Student: A tryptophan sits on a strand in this site on ribosomal silencing factor RsfS. What does a nanobody need to fit around it?

The target sequence: MNLKQQLAAVTDIIEELKGEDIVTLKVLDQSADIEAIVIATGRSTQHTRGIANNVKIEAKRLGMKVVGIEGTETGHWILVDLAEVVVHVMSAKTREFYKLEKLWTGADEAEDSAPIKDNNA

The starting nanobody: QLQLVESGGGLVQPGGSLRLSCEASGFSISSYFMGWYRQAPGKQRELVAFIVNERLTYYADSVKGRFTISRDNAKNTVYLQMNSLRPEDTAIYYCAAFDTTLPEPEYYWGKGTPVTVSS

Backbone model:
């Protein structure tokens, strides 16, 4: 499968399972063959696990390479390493708290004018 | 009893190198995502580097190609190799563990190690 087909497949699986706020970022990685990151939100630890496990299982059935999966024990932040695509499934709180998208969107020059740290202190 | 202790900071000339260490006690770093943050005077604390595993390491644009995060699970220690240092890298550097086992996400922080890059 080419990159577009992989991203479409991953996105379709996540949407089928009602994953929220799906974001795809094309990235440059100096140390690996990673070409894209997909970030999605799950509503609970069970939901994040369900999304991540189905991504792993269906990606393997479609002939994608599954390098590994991490974070299933906690369920707040799970990643599925599909070699060229890395999928991050996160709770909304975890996603907002750590703001890791800023690392990746900085390379893409995405505009973000809202204060990140906000609110109060 | 969870502790993170940073070391290896100091005064260095532009273009120089430093290796920061973060030794953890009371937990295993292999069970956590680990990161390095920095806070320059008058600025907010910012994520500099983040490690999930040996394959998945992430860097802020300002340090890509110059900084390398790594870990040694046997020593329960995370490292930040900082090369080609610039005056704008001057900050207090903090090690963090991302604890998502609680209902609310949290950081566990070290006390920081200061780095000064002076021209």
């Amino acid at each position: 499968m080419n990159l577009k087909q992989q991203l479409a497949a991953v996105t379709d699986i996540i949407e089928e399972l009602k994953g929220e706020d799906i974001v795809t970022l094309k990235v440059l990685d100096q140390s690996a063959d990673i070409e894209a990151i997909v970030i999605a939100t799950g509503r609970s630890t069970q939901h994040t696990r369900g999304i991540a496990n189905n991504v792993k299982i269906e990606a393997k059935r479609l002939g994608m390479k599954v390098v590994g999966i991490e974070g299933t024990e906690t369920g707040h932040w799970i990643l599925v390493d599909l070699a060229e695509v890395v999928v991050h499934v996160m709770s909304a709180k975890t996603r907002e708290f750590y703001k890791l998208e800023k690392l990746w969107t900085g390379a893409d020059e995405a505009e973000d004018s809202a204060p990140i740290k906000d609110n109060n202190a | 009893q969870l502790q993170l202790v940073e070391s290896g900071g100091g005064l260095v000339q532009p273009g120089g190198s430093l290796r920061l260490s973060c030794e953890a006690s009371g937990f295993s770093i292999s069970s956590y995502f680990m990161g390095w943050y920095r806070q320059a005077p008058g600025k907010q604390r910012e994520l500099v580097a983040f490690i999930v595993n040996e394959r998945l390491t992430y860097y802020a644009d300002s340090v890509k190609g110059r900084f390398t995060i790594s870990r040694d699970n046997a020593k329960n220690t995370v490292y930040l190799q900082m090369n080609s240092l610039r005056p704008e890298d001057t900050a207090i550097y903090y090690c963090a563990a991302f604890d998502t086992t609680l209902p609310e996400p949290e950081y566990y922080w070290g006390k920081g190690t200061p780095v000064t890059v002076s021209s």

Tutor: That is target W77, met by binder F33, F50 and F98, one from each CDR loop. All structures and binding effects here are a model's predictions, plausible but unmeasured.

Student: What does L to S at position 102, in the binder's CDR3, do?

Tutor: It is expected to enhance affinity, so it stays. Leucine's backbone hydrogen bond to target H76 fades to a slight touch, but binder L56 gains target I34 and D81, and binder T101 gains target T74. A smaller residue may let the loops settle better.

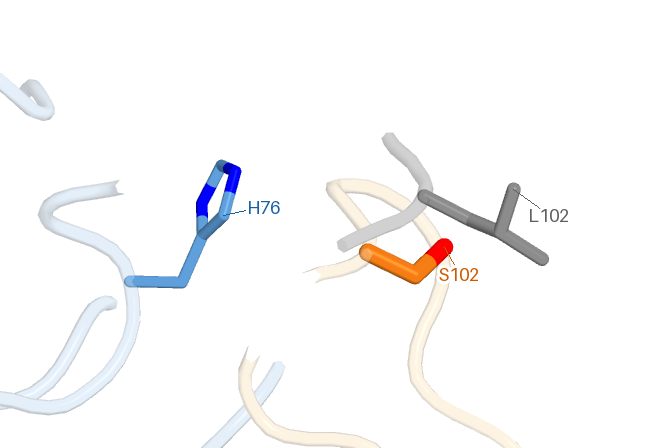
L to S at position 102 near target H76, with the old side chain gray, the new one orange and the target blue. Each close-up shows one of several predicted models, with close polar atoms joined by dashes; the description keeps to bonds found in a majority of the models.

Student: And F to S at position 33 with P to Y at position 103?

Tutor: That design is predicted to bind much more weakly than the best so far. In CDR1, F33 lay against target W77, while CDR3's P103 grazed target H76 and K93. Now the binder cannot be placed reliably. Losing either the aromatic ring or proline's rigidity could be responsible.

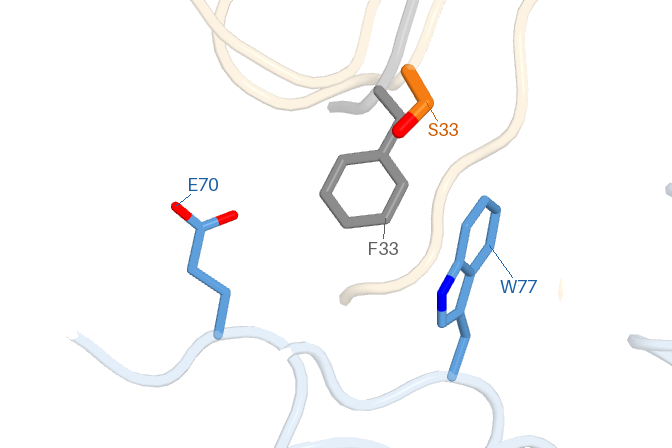
F to S at position 33, with target E70 and W77.

Student: What about T to S at position 101?

Tutor: Predicted affinity is about unchanged, and threonine stays. Either residue at this CDR3 position rests against target T74, suggesting that threonine's methyl group adds little.

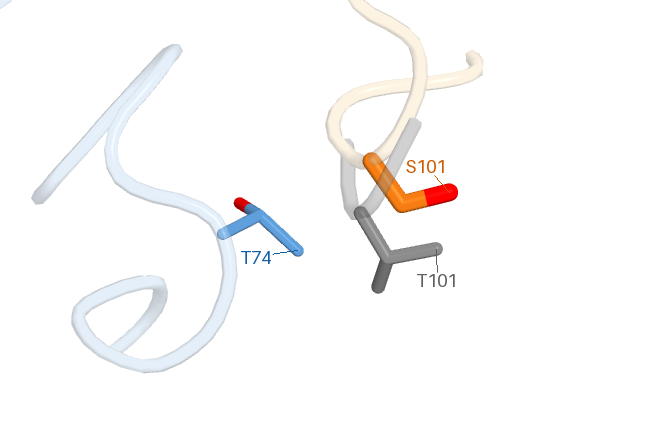
T to S at position 101, beside target T74.

Student: In CDR2, how about F to L at position 50 with L to I at position 56?

Tutor: This is a much better predicted binder and becomes the best design so far. Position 50 loosens its contact with target L100, while isoleucine keeps leucine's partners, target I34, L79, D81 and V86. New backbone hydrogen bonds join binder T57 to target S31 and binder D61 to target L103. The chain may seat better, though neither edit can take sole credit.

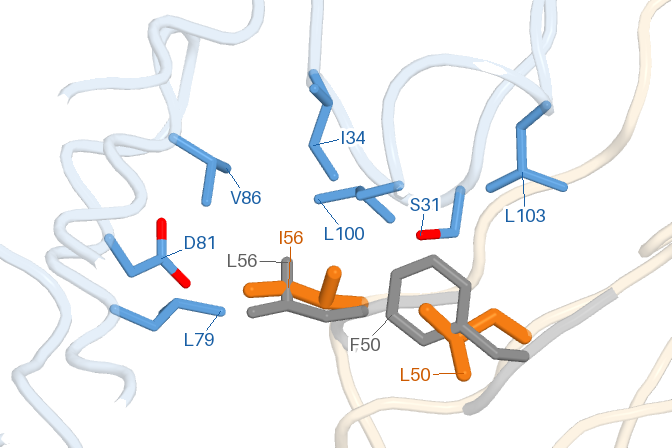
F to L at position 50 and L to I at position 56, with target I34, L79, V86 and L100.

Student: And T to Q at position 57 with Y to I at position 58?

Tutor: The pair is computed to be very unfavorable. In CDR2, T57 hydrogen-bonded to target S31, which glutamine only brushes. Binder Y58 hydrogen-bonded to target H88 and nestled among I37, L100, L103 and W104; isoleucine retains just W104. Both losses may matter.

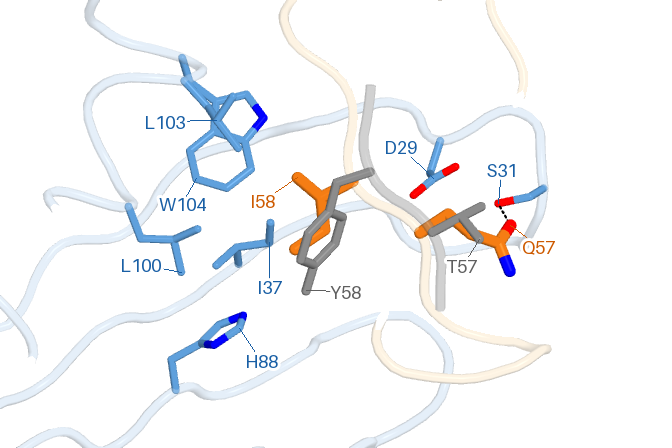
T to Q at position 57 and Y to I at position 58, with target S31, H88 and W104.

Student: What happens with S to Y at position 102?

Tutor: It is expected to reduce affinity. Serine lightly touched target H76, and tyrosine finds no lasting partner. Since leucine also fares worse than serine, this spot may prefer a small residue.

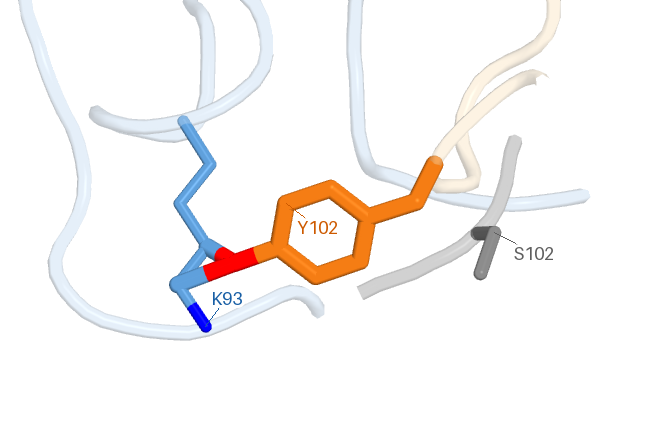
S to Y at position 102 with target K93, the old binder overlaid on the new pose.

Student: How about L to F at position 50 with V to L at position 52?

Tutor: This design is predicted to bind much more tightly, and both edits carry forward. The restored phenylalanine meets target W77, Y98 and L100, where leucine only skimmed L100. Also in CDR2, valine touched just target L79, whereas the longer leucine adds W77 and H88. Binder Y37 and A97 gain hydrogen bonds to target Y98, although the two backbone-to-backbone bonds gained earlier disappear. Together the edits probably cover the hydrophobic surface more fully.

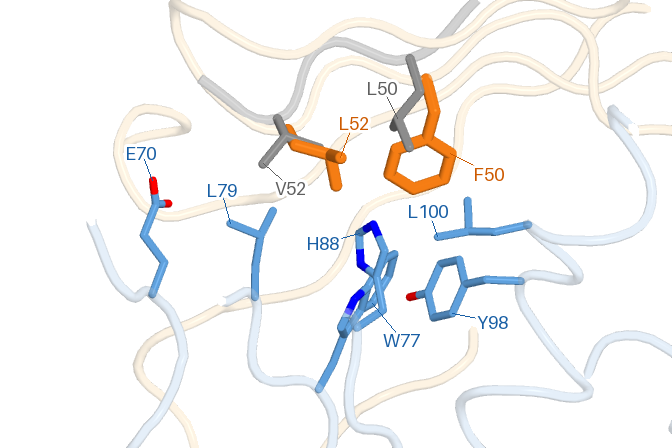
L to F at position 50 and V to L at position 52, with target W77, L79, H88 and Y98.

Student: What does F to L at position 33 do?

Tutor: It gives a far poorer predicted binder. Phenylalanine spanned target E70, W77 and L79, but leucine reaches only W77. The binder moves, and its framework residues Y37 and L47 lose target Y98 and L100. Hydrophobicity alone seems insufficient without the broad ring.

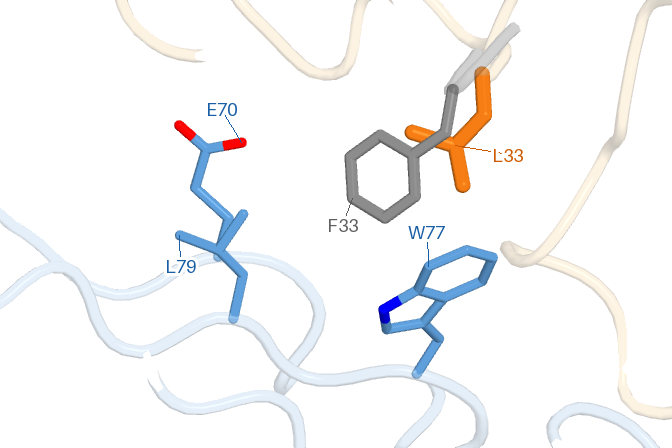
F to L at position 33, with target E70, W77 and L79.

Student: And L to Y at position 52 with T to S at position 100?

Tutor: Expect a much weaker binder. Tyrosine keeps leucine's partners and adds target E70, while CDR3's position 100 moves from the edge of target G71 and T74 onto W77. But the binder repositions, again losing those framework contacts. Tyrosine may be too bulky, though the edits are not separated.

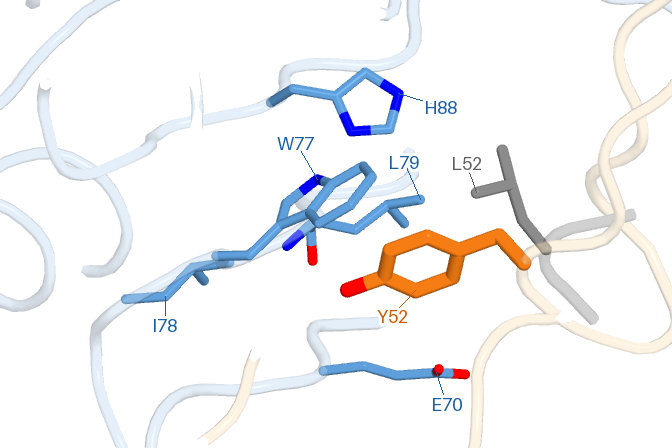
L to Y at position 52, with target E70, W77, L79 and H88.

Student: In CDR3, what about E to D at position 106 with Y to P at position 107?

Tutor: That is computed to be unfavorable. Position 106 loses its faint contact with target Y98. Binder Y107 lay along target K93, T94, F97 and Y98, hydrogen-bonding to T94; proline keeps only F97 and Y98. Reduced coverage of this helix is a plausible cause.

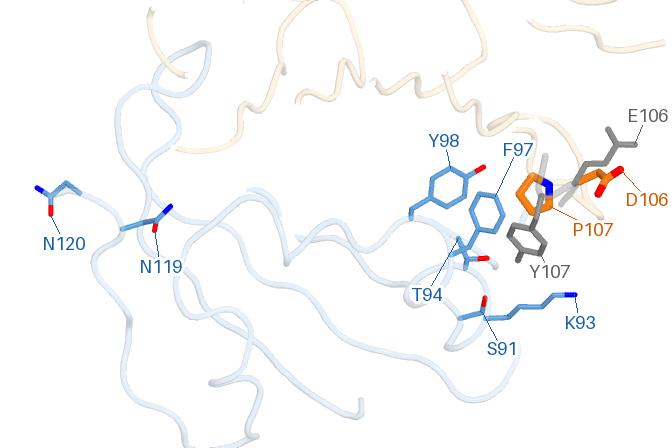
E to D at position 106 and Y to P at position 107, with target K93, T94, F97 and Y98.

Student: What of L to E at position 52 with I to R at position 56?

Tutor: These edits are expected to reduce affinity sharply. Both old side chains met target L79, with leucine also on W77 and isoleucine on I34 and V86. No dependable arrangement emerges afterward, probably because burying charges on this greasy surface is costly.

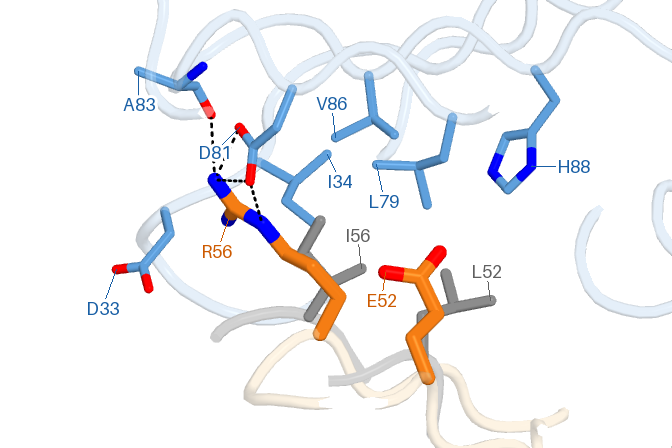
L to E at position 52 and I to R at position 56, with target I34, L79, D81 and V86.

Student: And L to W at position 52 alone?

Tutor: It is predicted to bind far more weakly. Tryptophan retains target W77, L79 and H88 and adds a hydrogen bond to E70. Yet the binder is displaced, its F33 losing target L79 and its Y37 losing target Y98. As with tyrosine, a large ring seems to gain local contacts at the wider interface's expense.

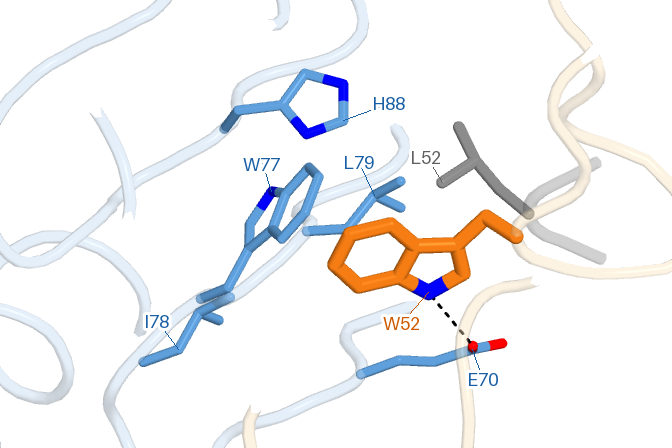
L to W at position 52, with target E70, W77, L79 and H88.

Student: How does Y to M at position 58 fare?

Tutor: It is a poorer predicted binder. Methionine preserves contact with target I37, L103 and W104 but loses L100 and H88, including the hydrogen bond. This pocket appears to suit a ring with a polar tip.

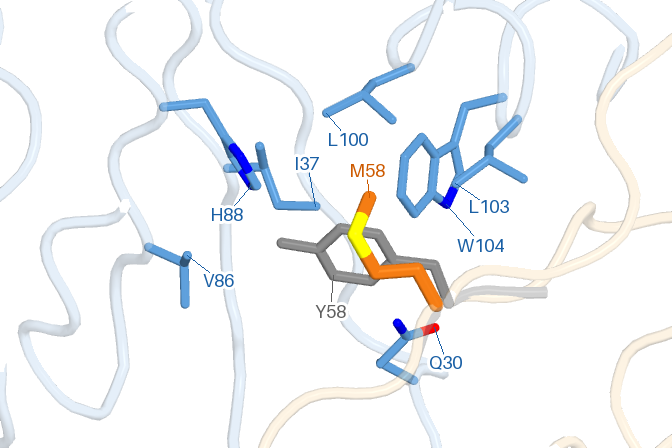
Y to M at position 58, with target I37, H88, L100, L103 and W104.

Student: What about E to K at position 106 with Y to W at position 108?

Tutor: The design is expected to be a weaker binder. The old CDR3 residues only grazed target Y98 and F97, respectively. Lysine gains a backbone hydrogen bond to Y98, while tryptophan has no consistent partner. These contacts do not clearly explain the decline.

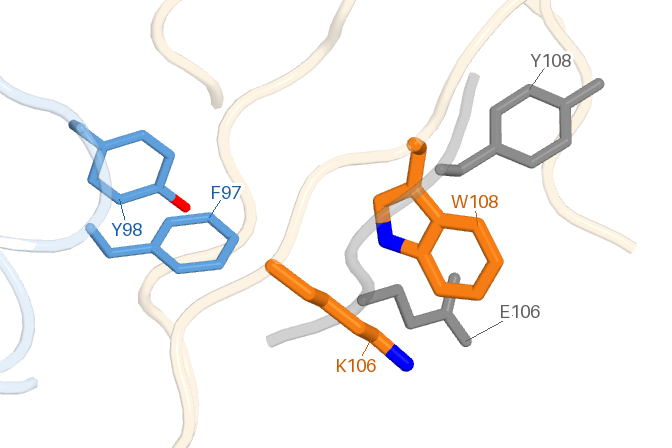
E to K at position 106 and Y to W at position 108 with target F97 and Y98, the old binder overlaid on the new pose.

Student: And Y to W at position 59 with Y to L at position 108?

Tutor: Together they are computed to be strongly unfavorable. CDR2's position 59 trades a backbone hydrogen bond to target Q30 for contact with D29, and position 108 slips off target F97. The binder also reorients, losing its F33 contact with target L79 and its Y37 bond to target Y98. Either edit could drive that.

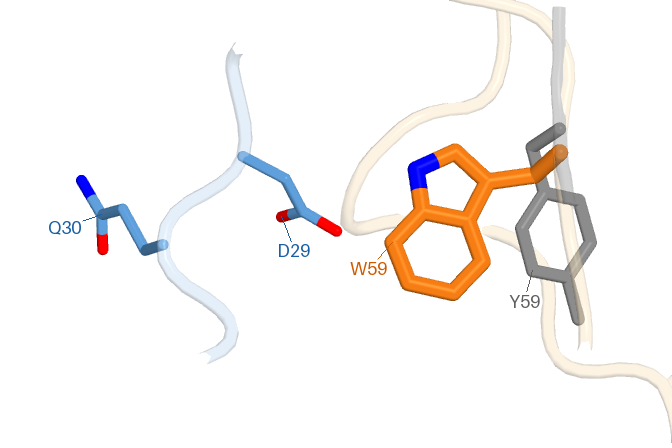
Y to W at position 59, with target D29 and Q30.

Student: What about L to D at position 52 with F to E at position 98?

Tutor: Predicted binding is much weaker. Binder L52 covered target W77, L79 and H88, and CDR3's F98 sat among target T74, H76, W77, T94 and Y98. With acids in their place, the binder's position is uncertain. Carboxylates presumably suit this aromatic-rich surface poorly.

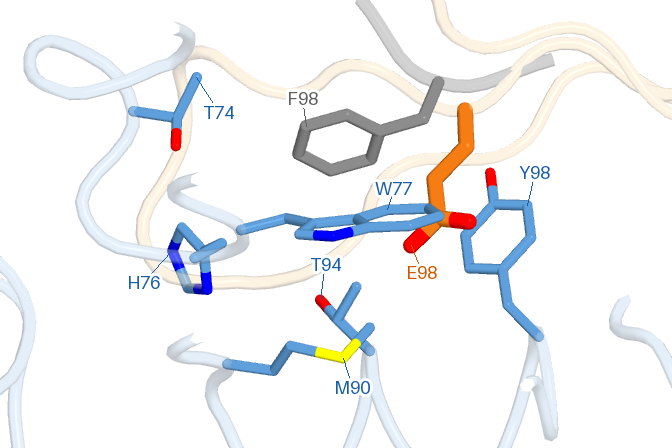
F to E at position 98, overlaid on the earlier pose, with target H76, W77, T94 and Y98.

Student: Which design is best overall?

Tutor: The one combining V to L at position 52, L to I at position 56 and L to S at position 102, with binder F50 retained. It is predicted to bind much more tightly than the start, through a confidently modelled interface.

Its sequence: QLQLVESGGGLVQPGGSLRLSCEASGFSISSYFMGWYRQAPGKQRELVAFILNERITYYADSVKGRFTISRDNAKNTVYLQMNSLRPEDTAIYYCAAFDTTSPEPEYYWGKGTPVTVSS

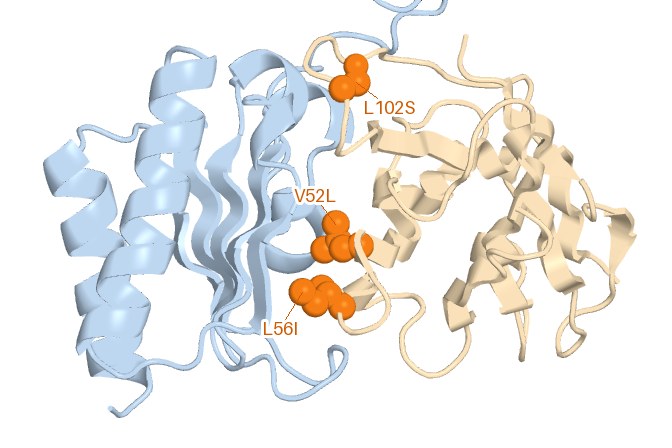
The final complex, with the target pale blue, the binder pale orange and side chains differing from the start as orange spheres.

Student: So what does this target want from a binder?

Tutor: The predictions favor fitted hydrophobic cover over target W77, L79 and Y98: phenylalanines at binder positions 33, 50 and 98, leucine at 52 and isoleucine at 56. They also favor a small residue at 102 and tyrosines at 58 and 107, hydrogen-bonding to target H88 and T94. Support for binder positions 50, 56, 98 and 107 comes from paired edits, so it is less certain. The predictions argue against charges in the hydrophobic center, large rings at 52, and removing the rings at 33 or 58.